# Mutating a nanobody against an actinomycete histidine kinase

The target is a histidine kinase from Actinomycetes, possibly just one domain of it: MERLPELVRSAGIPVTLSVTPVAVPRLLQLTAYRIVQEALSNVVQHAAASRAAVAVRVDGGALVVDVVDDGAARPSVQPGYGLSGMRERAALVGGTLSAGPDPGGGFRVHAELPLEAP

The starting nanobody (VHH), numbered sequentially along the chain: QVQLQESGGGLVQAGGSLRLSCAKSGRTGSILAIGWFRQAPGKEREFVAAISPSGKYTNYADSVKGRFTILRDKGMNTAYLQMNSLEPEDTAVYYCAAVVYDEKHFWIETFWGQGTQVTVSS

Predicted structure:
Amino acid sequence: MERLPELVRSAGIPVTLSVTPVAVPRLLQLTAYRIVQEALSNVVQHAAASRAAVAVRVDGGALVVDVVDDGAARPSVQPGYGLSGMRERAALVGGTLSAGPDPGGGFRVHAELPLEAP
Amino acid sequence: QVQLQESGGGLVQAGGSLRLSCAKSGRTGSILAIGWFRQAPGKEREFVAAISPSGKYTNYADSVKGRFTILRDKGMNTAYLQMNSLEPEDTAVYYCAAVVYDEKHFWIETFWGQGTQVTVSS
């Protein structure tokens, strides 16, 4: 999670980063980082967005990751977006991931990664 | 580079059992999780089960809970999927997957096996 600021700066568009500093297992830190990386890559490549927001927080016993952009409204999933790969990554750590149009416009990737895997 | 090889697939009658094996070879960082996915013809690949290196944490898809058990040997060199009470709907190609941490580059990567066919006849 300490490497998120560098990742966000290299995205090529303005990105607002909000990270609640918490101690989480290294697997979850790396998983969250990878999800953010893939989501931002898709925003830059597919969204015609002028900016994005990344939030990483702890809520209800899970590490919650949100990546939202301000791009044009899109169908829920585009070819080559890599949604299944991100979803599979979340599942391997006991989490979930959803992605699609955000009700406020743009596109949202939302992941919940349990802090205490079963 | 990590290489994964599945084995143990085959044809079995409904209600029967199979045990799949996934052998890891190669050297690239630490394995943080290993699991099984499956893909039926015309469907997307779906999660089946995952296990941590310690064996303490397991996770299962709802469709297989109570019927499938994921196991590992020490060091995560081999993982197993015990499949009991098999149903025709379990017919799919089963893939082993491993999440490997590359400490030098501070990222994880998922590696996949080639898959093994499981066919459950009614």
């Amino acid at each position: 999670m300490e490497r998120l600021p560098e990742l966000v700066r290299s995205a090529g568009i303005p990105v607002t980063l909000s990270v609640t500093p918490v101690a989480v297992p290294r697997l979850l830190q790396l998983t969250a980082y990878r999800i953010v990386q893939e989501a931002l890559s898709n925003v830059v490549q597919h969204a015609a967005a002028s900016r994005a927001a990344v939030a990483v927080r702890v809520d209800g016993g899970a590490l919650v990751v949100d990546v939202v952009d301000d791009g044009a409204a899109r169908p829920s999933v585009q070819p080559g977006y890599g949604l299944s790969g991100m979803r599979e990554r979340a599942a391997l750590v006991g989490g979930t991931l959803s992605a699609g149009p955000d009700p406020g416009g743009g596109f949202r990737v939302h992941a919940e990664l349990p802090l205490e895997a079963p | 580079q990590v290489q994964l090889q599945e084995s143990g697939g085959g044809l079995v009658q409904a209600g029967g059992s199979l045990r799949l094996s996934c052998a890891k070879s190669g050297r690239t960082g630490s394995i943080l999780a290993i699991g099984w996915f499956r893909q039926a013809p015309g469907k997307e690949r779906e999660f089946v089960a995952a296990i941590s290196p310690s064996g303490k944490y397991t996770n299962y898809a709802d469709s297989v809970k109570g019927r499938f058990t994921i196991l590992r040997d020490k060091g995560m060199n081999t993982a197993y999927l015990q499949m009991n009470s098999l149903e025709p709907e379990d017919t799919a190609v089963y893939y082993c997957a491993a999440v490997v941490y590359d400490e030098k580059h501070f990222w994880i990567e998922t590696f996949w096996g080639q898959g093994t066919q499981v066919t459950v006849s009614s």

All structures and binding changes here are computed predictions, and none has been confirmed by measurement.

## Trial 1: position 108

Assuming the binder acquires isoleucine 108 to leucine in CDR3, the complex is predicted to be less stable. Neither version settles into a reliable pose, so contacts cannot explain the difference. The starting sequence remains the working design.

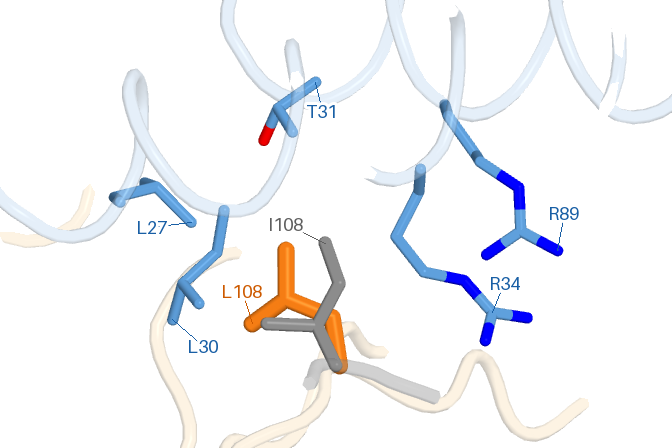
Isoleucine 108 to leucine, with the old side chain gray, the new one orange and target residues, including Leu30 and Arg34, blue. In every panel, a dashed line is a polar contact in that particular model; the description keeps to bonds found in a majority of the models.

## Trial 2: positions 109 and 110

Consider glutamate 109 to aspartate together with threonine 110 to leucine, both in CDR3. Predicted affinity is raised, and both carry into the working design.

A credible pose now emerges, with Asp109 forming a salt bridge to the target's helical Arg89 and Leu110 resting against the same residue. Arginine can accommodate both, having a charged tip and a hydrocarbon stem. This trial cannot divide the credit between the mutations.

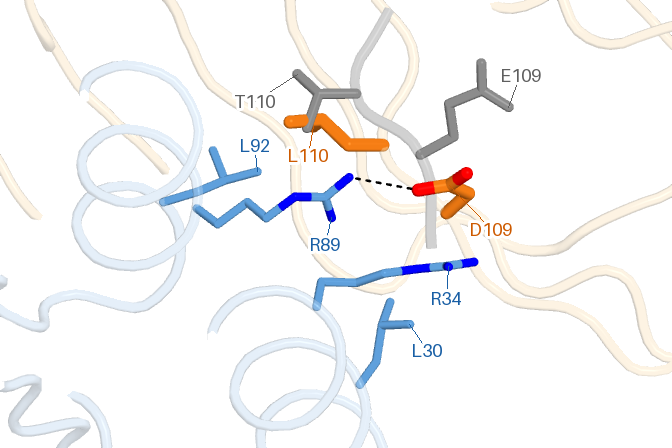
Glutamate 109 to aspartate and threonine 110 to leucine, with target Arg34, Arg89 and Leu92.

## Trial 3: position 109

Given aspartate 109 to phenylalanine, predicted binding drops sharply. An uncharged ring cannot replace the salt bridge to target Arg89, and the pose becomes uncertain. The lost charge, the added bulk or both could be responsible. Asp109 stays.

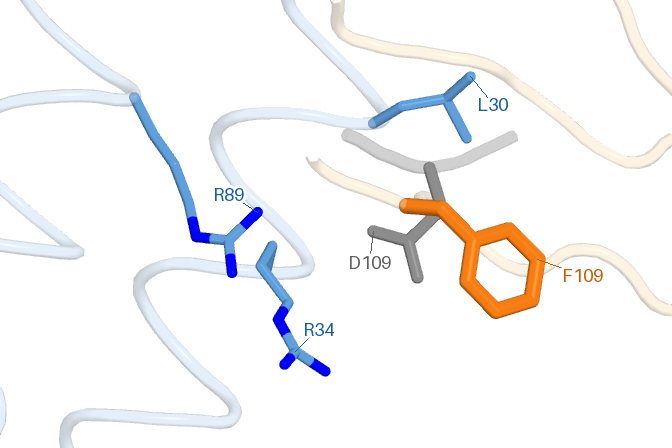
Aspartate 109 to phenylalanine, with target Leu30, Arg34 and Arg89.

## Trial 4: position 110

With leucine 110 to serine, the complex is expected to be far less stable. Leucine lies against target Arg89, while the serine variant has no dependable pose. The original threonine is also small and polar, which suggests that this spot needs a larger hydrophobic surface. Leu110 is kept.

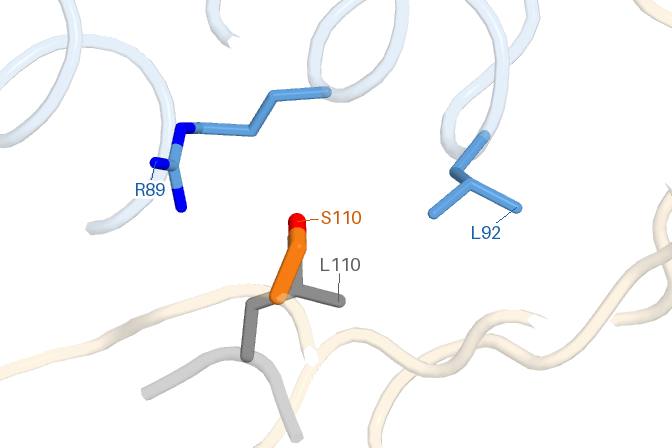
Leucine 110 to serine, with target Arg89 and Leu92.

## Trial 5: positions 35 and 101

Take glycine 35 to tryptophan in CDR1, along with tyrosine 101 to tryptophan in CDR3. Predicted affinity is much lower, and neither is kept.

In the working design, Gly35 grazes target Leu92 and Tyr101 leans on target Arg26. The variant cannot be placed reliably. Replacing a hydrogen with an indole could well cause crowding, but either mutation might be at fault.

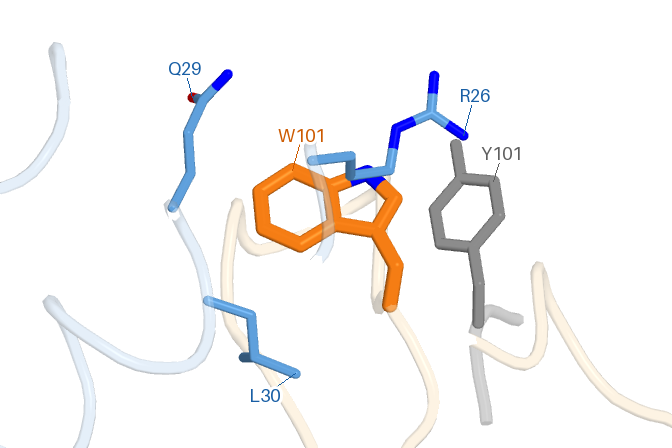
Tyrosine 101 to tryptophan, overlaid on the earlier pose, with target Arg26, Gln29 and Leu30.

## Trial 6: position 97

Predicted binding, given alanine 97 to aspartate at the base of CDR3, drops steeply. Alanine sits at the edge of contact with target Leu92, and with aspartate no clear pose remains. A carboxylate there would probably shed water without finding a charged partner. Ala97 stays.

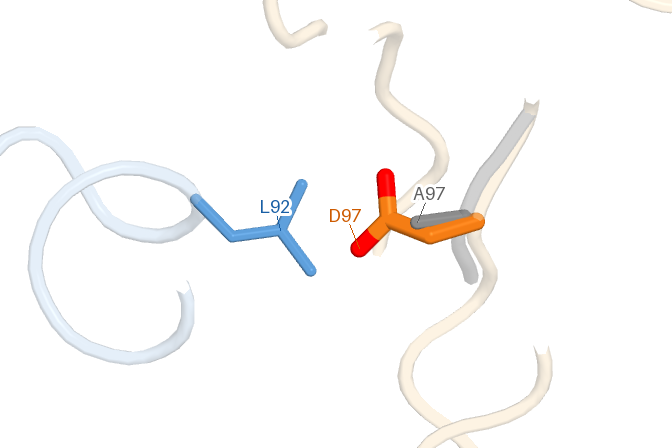
Alanine 97 to aspartate, overlaid on the earlier pose, with target Leu92.

## Trial 7: position 108

If the binder takes isoleucine 108 to leucine again, now alongside Asp109 and Leu110, the modelled complex is less stable.

This time there is a pose to inspect: Ile108 packs against target Leu30, and its backbone hydrogen-bonds to target Arg34. With leucine, the placement becomes doubtful. The two side chains are isomers, so isoleucine's branch near the backbone may matter for fit or loop shape. The working design keeps it.

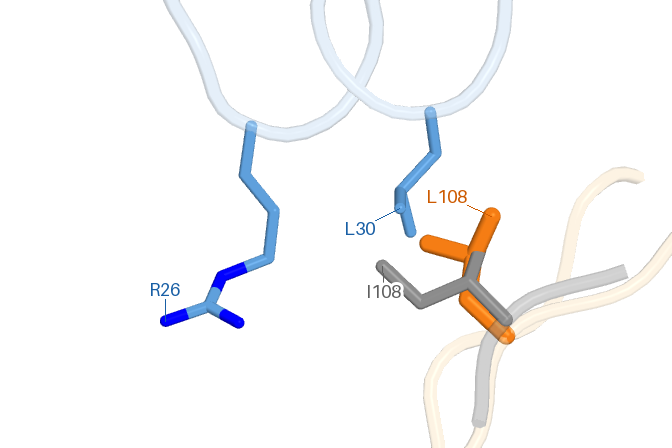
Isoleucine 108 to leucine, with target Arg26 and Leu30.

## Trial 8: position 57

Consider tyrosine 57 to arginine in CDR2. Predicted affinity is raised, and Arg57 joins the working design.

Tyrosine lies against Ala117 and Pro118 at the end of the target chain. Arginine still touches Pro118 but trades Ala117 for Pro114, on a strand. Its flexibility may help it fit, and its charge may suit the target's nearby Glu116, though no salt bridge appears.

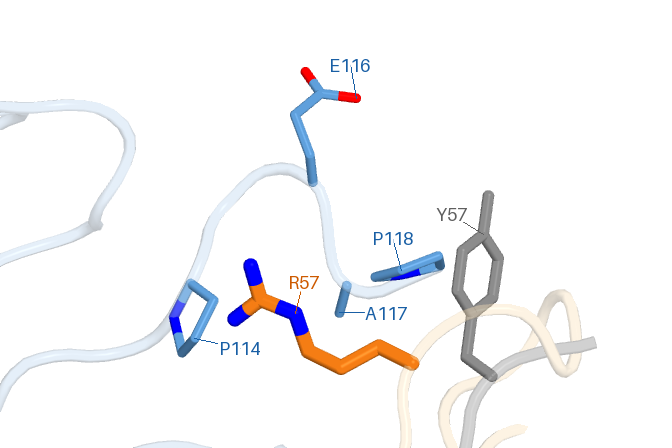
Tyrosine 57 to arginine, with target Pro114, Glu116, Ala117 and Pro118.

## Trial 9: position 107

With tryptophan 107 to aspartate in CDR3, computed binding drops. Tryptophan has no consistent target contact, and aspartate only brushes target Arg34 without forming a salt bridge. The contacts don't explain the loss, although the ring might support the loop's own structure. Trp107 stays.

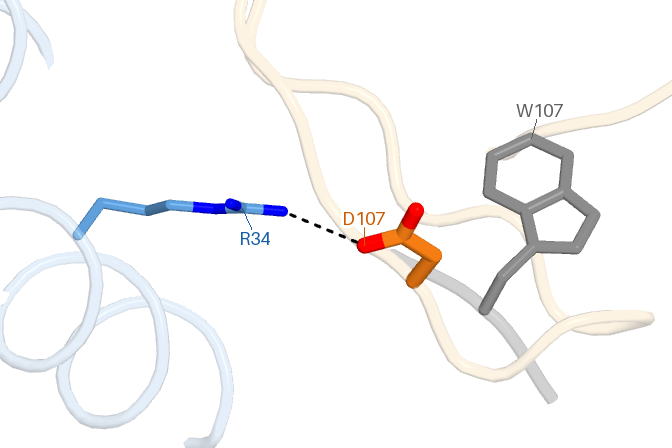
Tryptophan 107 to aspartate, with target Arg34.

## Trial 10: positions 50 and 101

Assuming alanine 50 to proline in CDR2, plus tyrosine 101 to phenylalanine, the complex is predicted to be much less stable. Both are dropped.

Ala50 packs against target Leu92, while Tyr101 both touches and hydrogen-bonds to target Arg26. The variant has no trustworthy pose. Proline could distort the binder's backbone, and phenylalanine lacks tyrosine's hydroxyl, but these effects cannot be separated here.

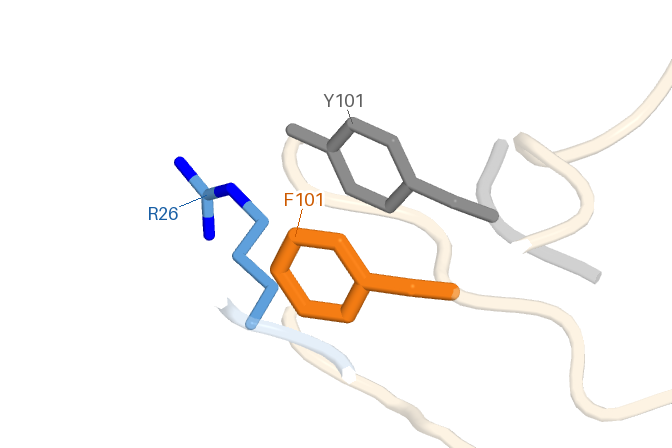
Tyrosine 101 to phenylalanine, overlaid on the earlier pose, with target Arg26.

## Trial 11: positions 57 and 97

Now take arginine 57 to glutamate with alanine 97 to glycine. Predicted affinity is greatly lowered, so the working design is unchanged.

Where arginine lies along target Pro114 and Pro118, glutamate puts a negative charge near target Glu116. The binder's Asn59 also loses its hydrogen bond to the backbone of target Ala91. Gly97 skims target Leu92 just as alanine does. Repulsion is a plausible explanation, but glycine's extra flexibility could contribute.

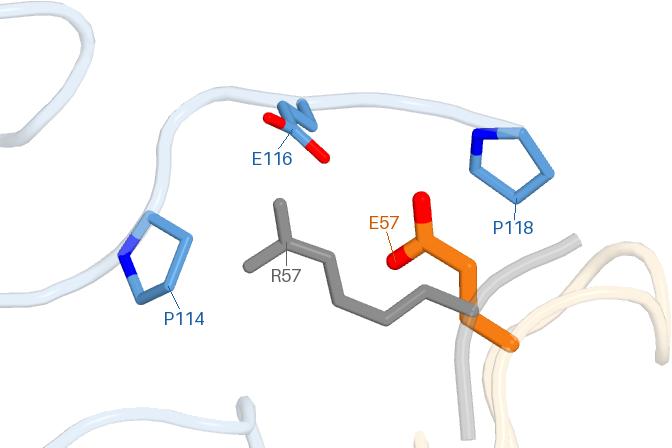
Arginine 57 to glutamate, with target Pro114, Glu116 and Pro118.

## Trial 12: position 99

Given valine 99 to leucine in CDR3, predicted binding stays about level. Valine touches target Leu27 and Leu30, whereas leucine touches Leu92.

Elsewhere, binder Asn59 meets target Gly94, Tyr101 meets target Leu30, and the Phe106 backbone hydrogen-bonds to target Arg3. The new contacts bring no net gain, perhaps because they only offset those given up. Val99 is retained.

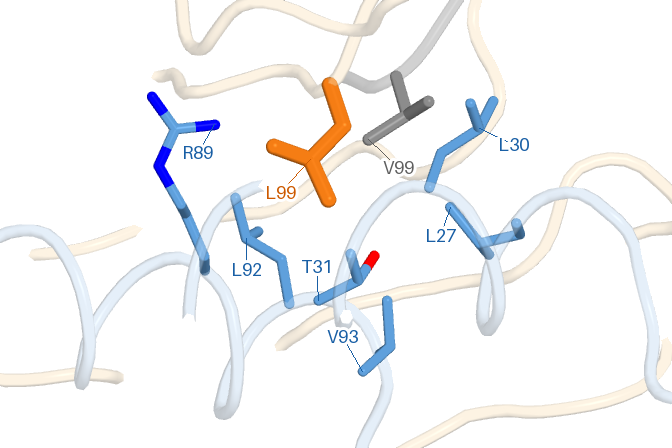
Valine 99 to leucine, with target Leu27, Leu30 and Leu92.

## Trial 13: position 33

If the binder acquires alanine 33 to valine in CDR1, the complex is expected to be more stable. Val33 enters the working design.

Alanine reaches only target Leu27. Valine's extra methyl groups let it touch Leu92 too, linking hydrophobic residues from separate helical segments.

The pose also shifts. Binder Leu32 now meets target Leu30, framework Phe47 meets target Leu92, and Arg57 hydrogen-bonds to the backbone of target Val93. In exchange, Val99 leaves target Leu27, and the hydrogen bonds from Asn59 to target Ala91 and from Tyr101 to target Arg26 disappear. The benefit probably reflects this whole reseating.

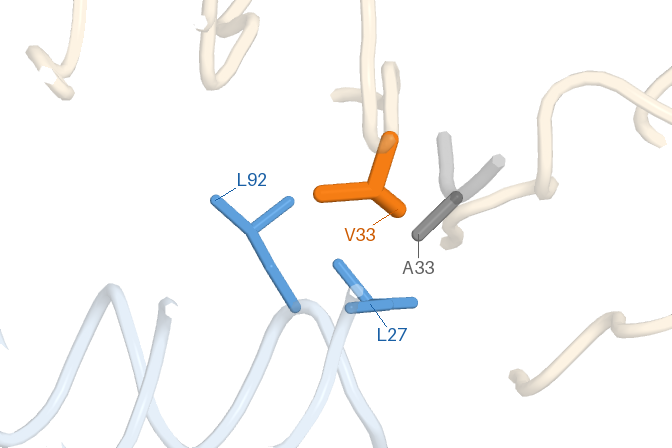
Alanine 33 to valine, with target Leu27 and Leu92.

## Trial 14: positions 107 and 108

Consider tryptophan 107 to aspartate and isoleucine 108 to leucine together. Predicted affinity is lowered, as it was for each alone, and neither is adopted.

Asp107 again only brushes target Arg34, where tryptophan has no lasting contact. Leu108 keeps the Leu30 contact and the backbone bond to Arg34, but lacks isoleucine's packing against target Tyr33 and Arg34.

Binder Leu32 also leaves target Leu30, and Arg57 loses its bonds to the backbone of target Val93 and Pro114. The return of the Asn59 bond to Ala91 and the Val99 contact with Leu27 apparently does not compensate.

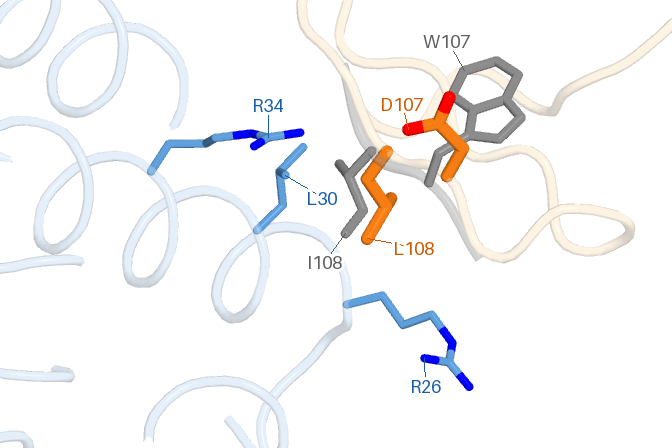
Tryptophan 107 to aspartate and isoleucine 108 to leucine, with the old binder overlaid on the new pose near target Arg26, Leu30 and Arg34.

## Trial 15: position 30

Modelled binding, given serine 30 to glutamate in CDR1, is essentially level. Serine has no regular partner, while glutamate forms a salt bridge with target Arg26. However, the binder's Glu103 loses its own bridge to that arginine, so one acid seems simply to replace another. Ser30 stays.

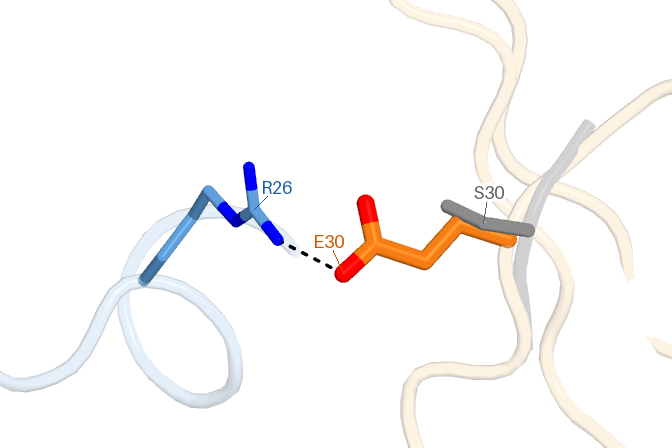
Serine 30 to glutamate, with target Arg26.

## Trial 16: position 101

Assuming tyrosine 101 to arginine, the predicted complex is less stable. Tyrosine now rests on target Leu30, whereas arginine lies against target Arg26, bringing positive charges together.

The pose moves. Binder Leu32 and Phe47 lose their contacts with target Leu30 and Leu92, and Arg57 loses its bond to Pro114. Arg57 does reach target Glu116, and the earlier Asn59 and Val99 contacts return, but repulsion and lost packing probably outweigh them. Tyr101 is kept.

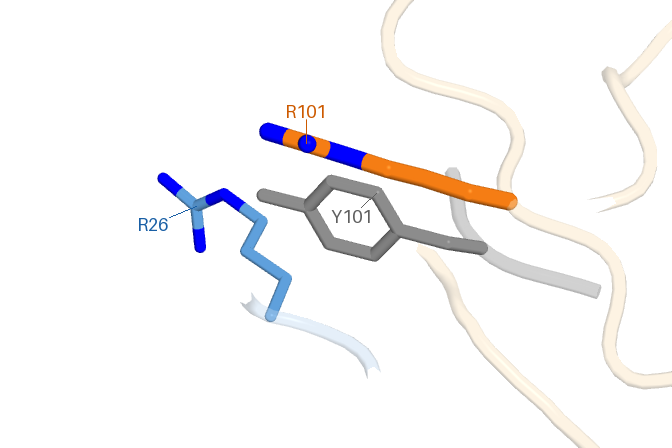
Tyrosine 101 to arginine, with the old binder overlaid on the new pose near target Arg26.

## Trial 17: position 57

Consider arginine 57 to valine. Predicted affinity is much lower, and Arg57 stays.

Arginine hydrogen-bonds to the backbone of target Val93 and Pro114. Valine's short side chain cannot donate such bonds and hardly reaches Pro118. Binder Asn59 also loses its hold on target Leu92 and Gly94, and Leu32 leaves target Leu30. Tyr101 regains Arg26 and Asp109 regains Arg89, but this seems too little to make up for the loosened CDR2.

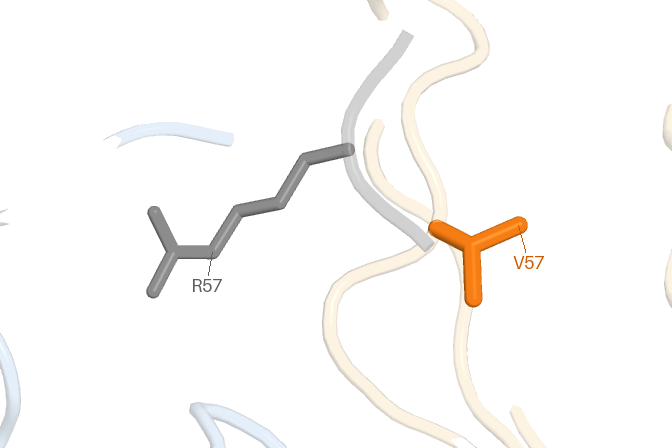
Arginine 57 to valine, with the old binder overlaid on the new pose and no target residue close enough to draw.

## Trial 18: position 35

With glycine 35 to arginine, predicted binding drops heavily. Glycine lightly touches target Leu92, and the arginine variant has no convincing pose. Together with the earlier variant containing Trp35, this suggests little room for bulk, though burying a charge could also hurt. Gly35 is retained.

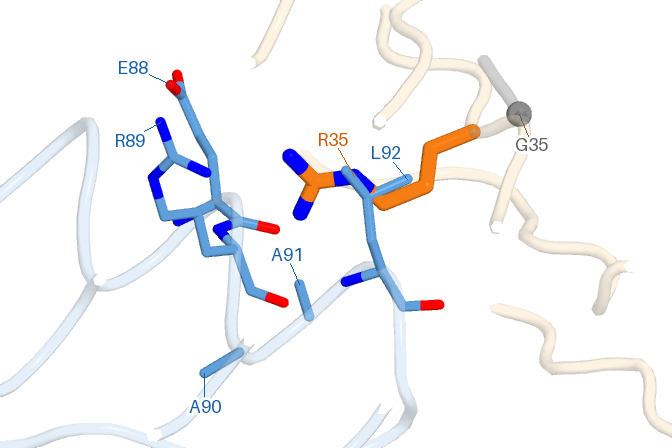
Glycine 35 to arginine, overlaid on the earlier pose, with target Glu88, Arg89 and Leu92.

## What the predictions favor for this target

The best design is the one from trial 13, carrying Val33, Arg57, Asp109 and Leu110. It is predicted to bind far better than the start, with a confidently modelled interface.

Final sequence: QVQLQESGGGLVQAGGSLRLSCAKSGRTGSILVIGWFRQAPGKEREFVAAISPSGKRTNYADSVKGRFTILRDKGMNTAYLQMNSLEPEDTAVYYCAAVVYDEKHFWIDLFWGQGTQVTVSS

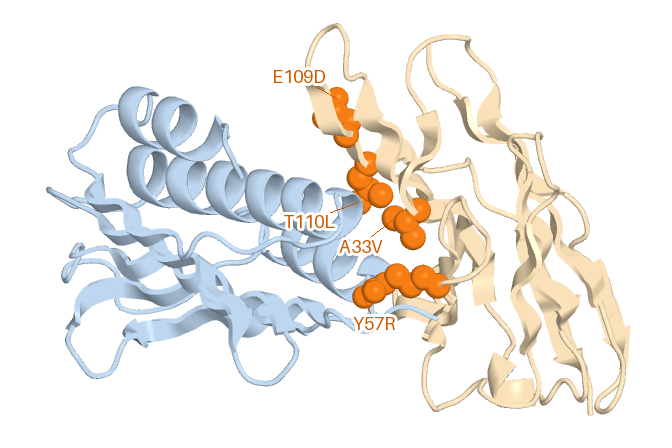
The final complex, with the target pale blue, the binder pale orange and side chains that differ from the start as orange spheres.

The predictions favor closely fitted hydrophobic side chains over the target's helical Leu27, Leu30 and Leu92. Binder Val33 spans Leu27 and Leu92, Leu32 covers Leu27 and Leu30, and Tyr101 also covers Leu30. Phe37, Phe47 and Ala50 gather around Leu92. In CDR3, the favored choices are isoleucine at 108, against target Leu30, Tyr33 and Arg34, and leucine at 110, against Arg89. Binder Phe106 adds aromatic packing on target Arg3 and Tyr33, as does Trp112 on Glu88.

Around this patch, the models favor complementary charges. Binder Glu103 pairs with target Arg26, framework Arg45 with Glu88, and Asp109 with Arg34 in the final pose, although it pairs with Arg89 in others. CDR2 is best served by hydrogen-bonding side chains, with Arg57 reaching the backbone of target Val93 and Pro114, and Asn59 that of Leu92.

The predictions argue against bulk at binder position 35, an acid at 97, a positive charge at 101, a small polar residue at 110, and replacing Arg57, Trp107, Ile108 or Asp109 with the alternatives tried. A second acid aimed at target Arg26 brings no expected gain.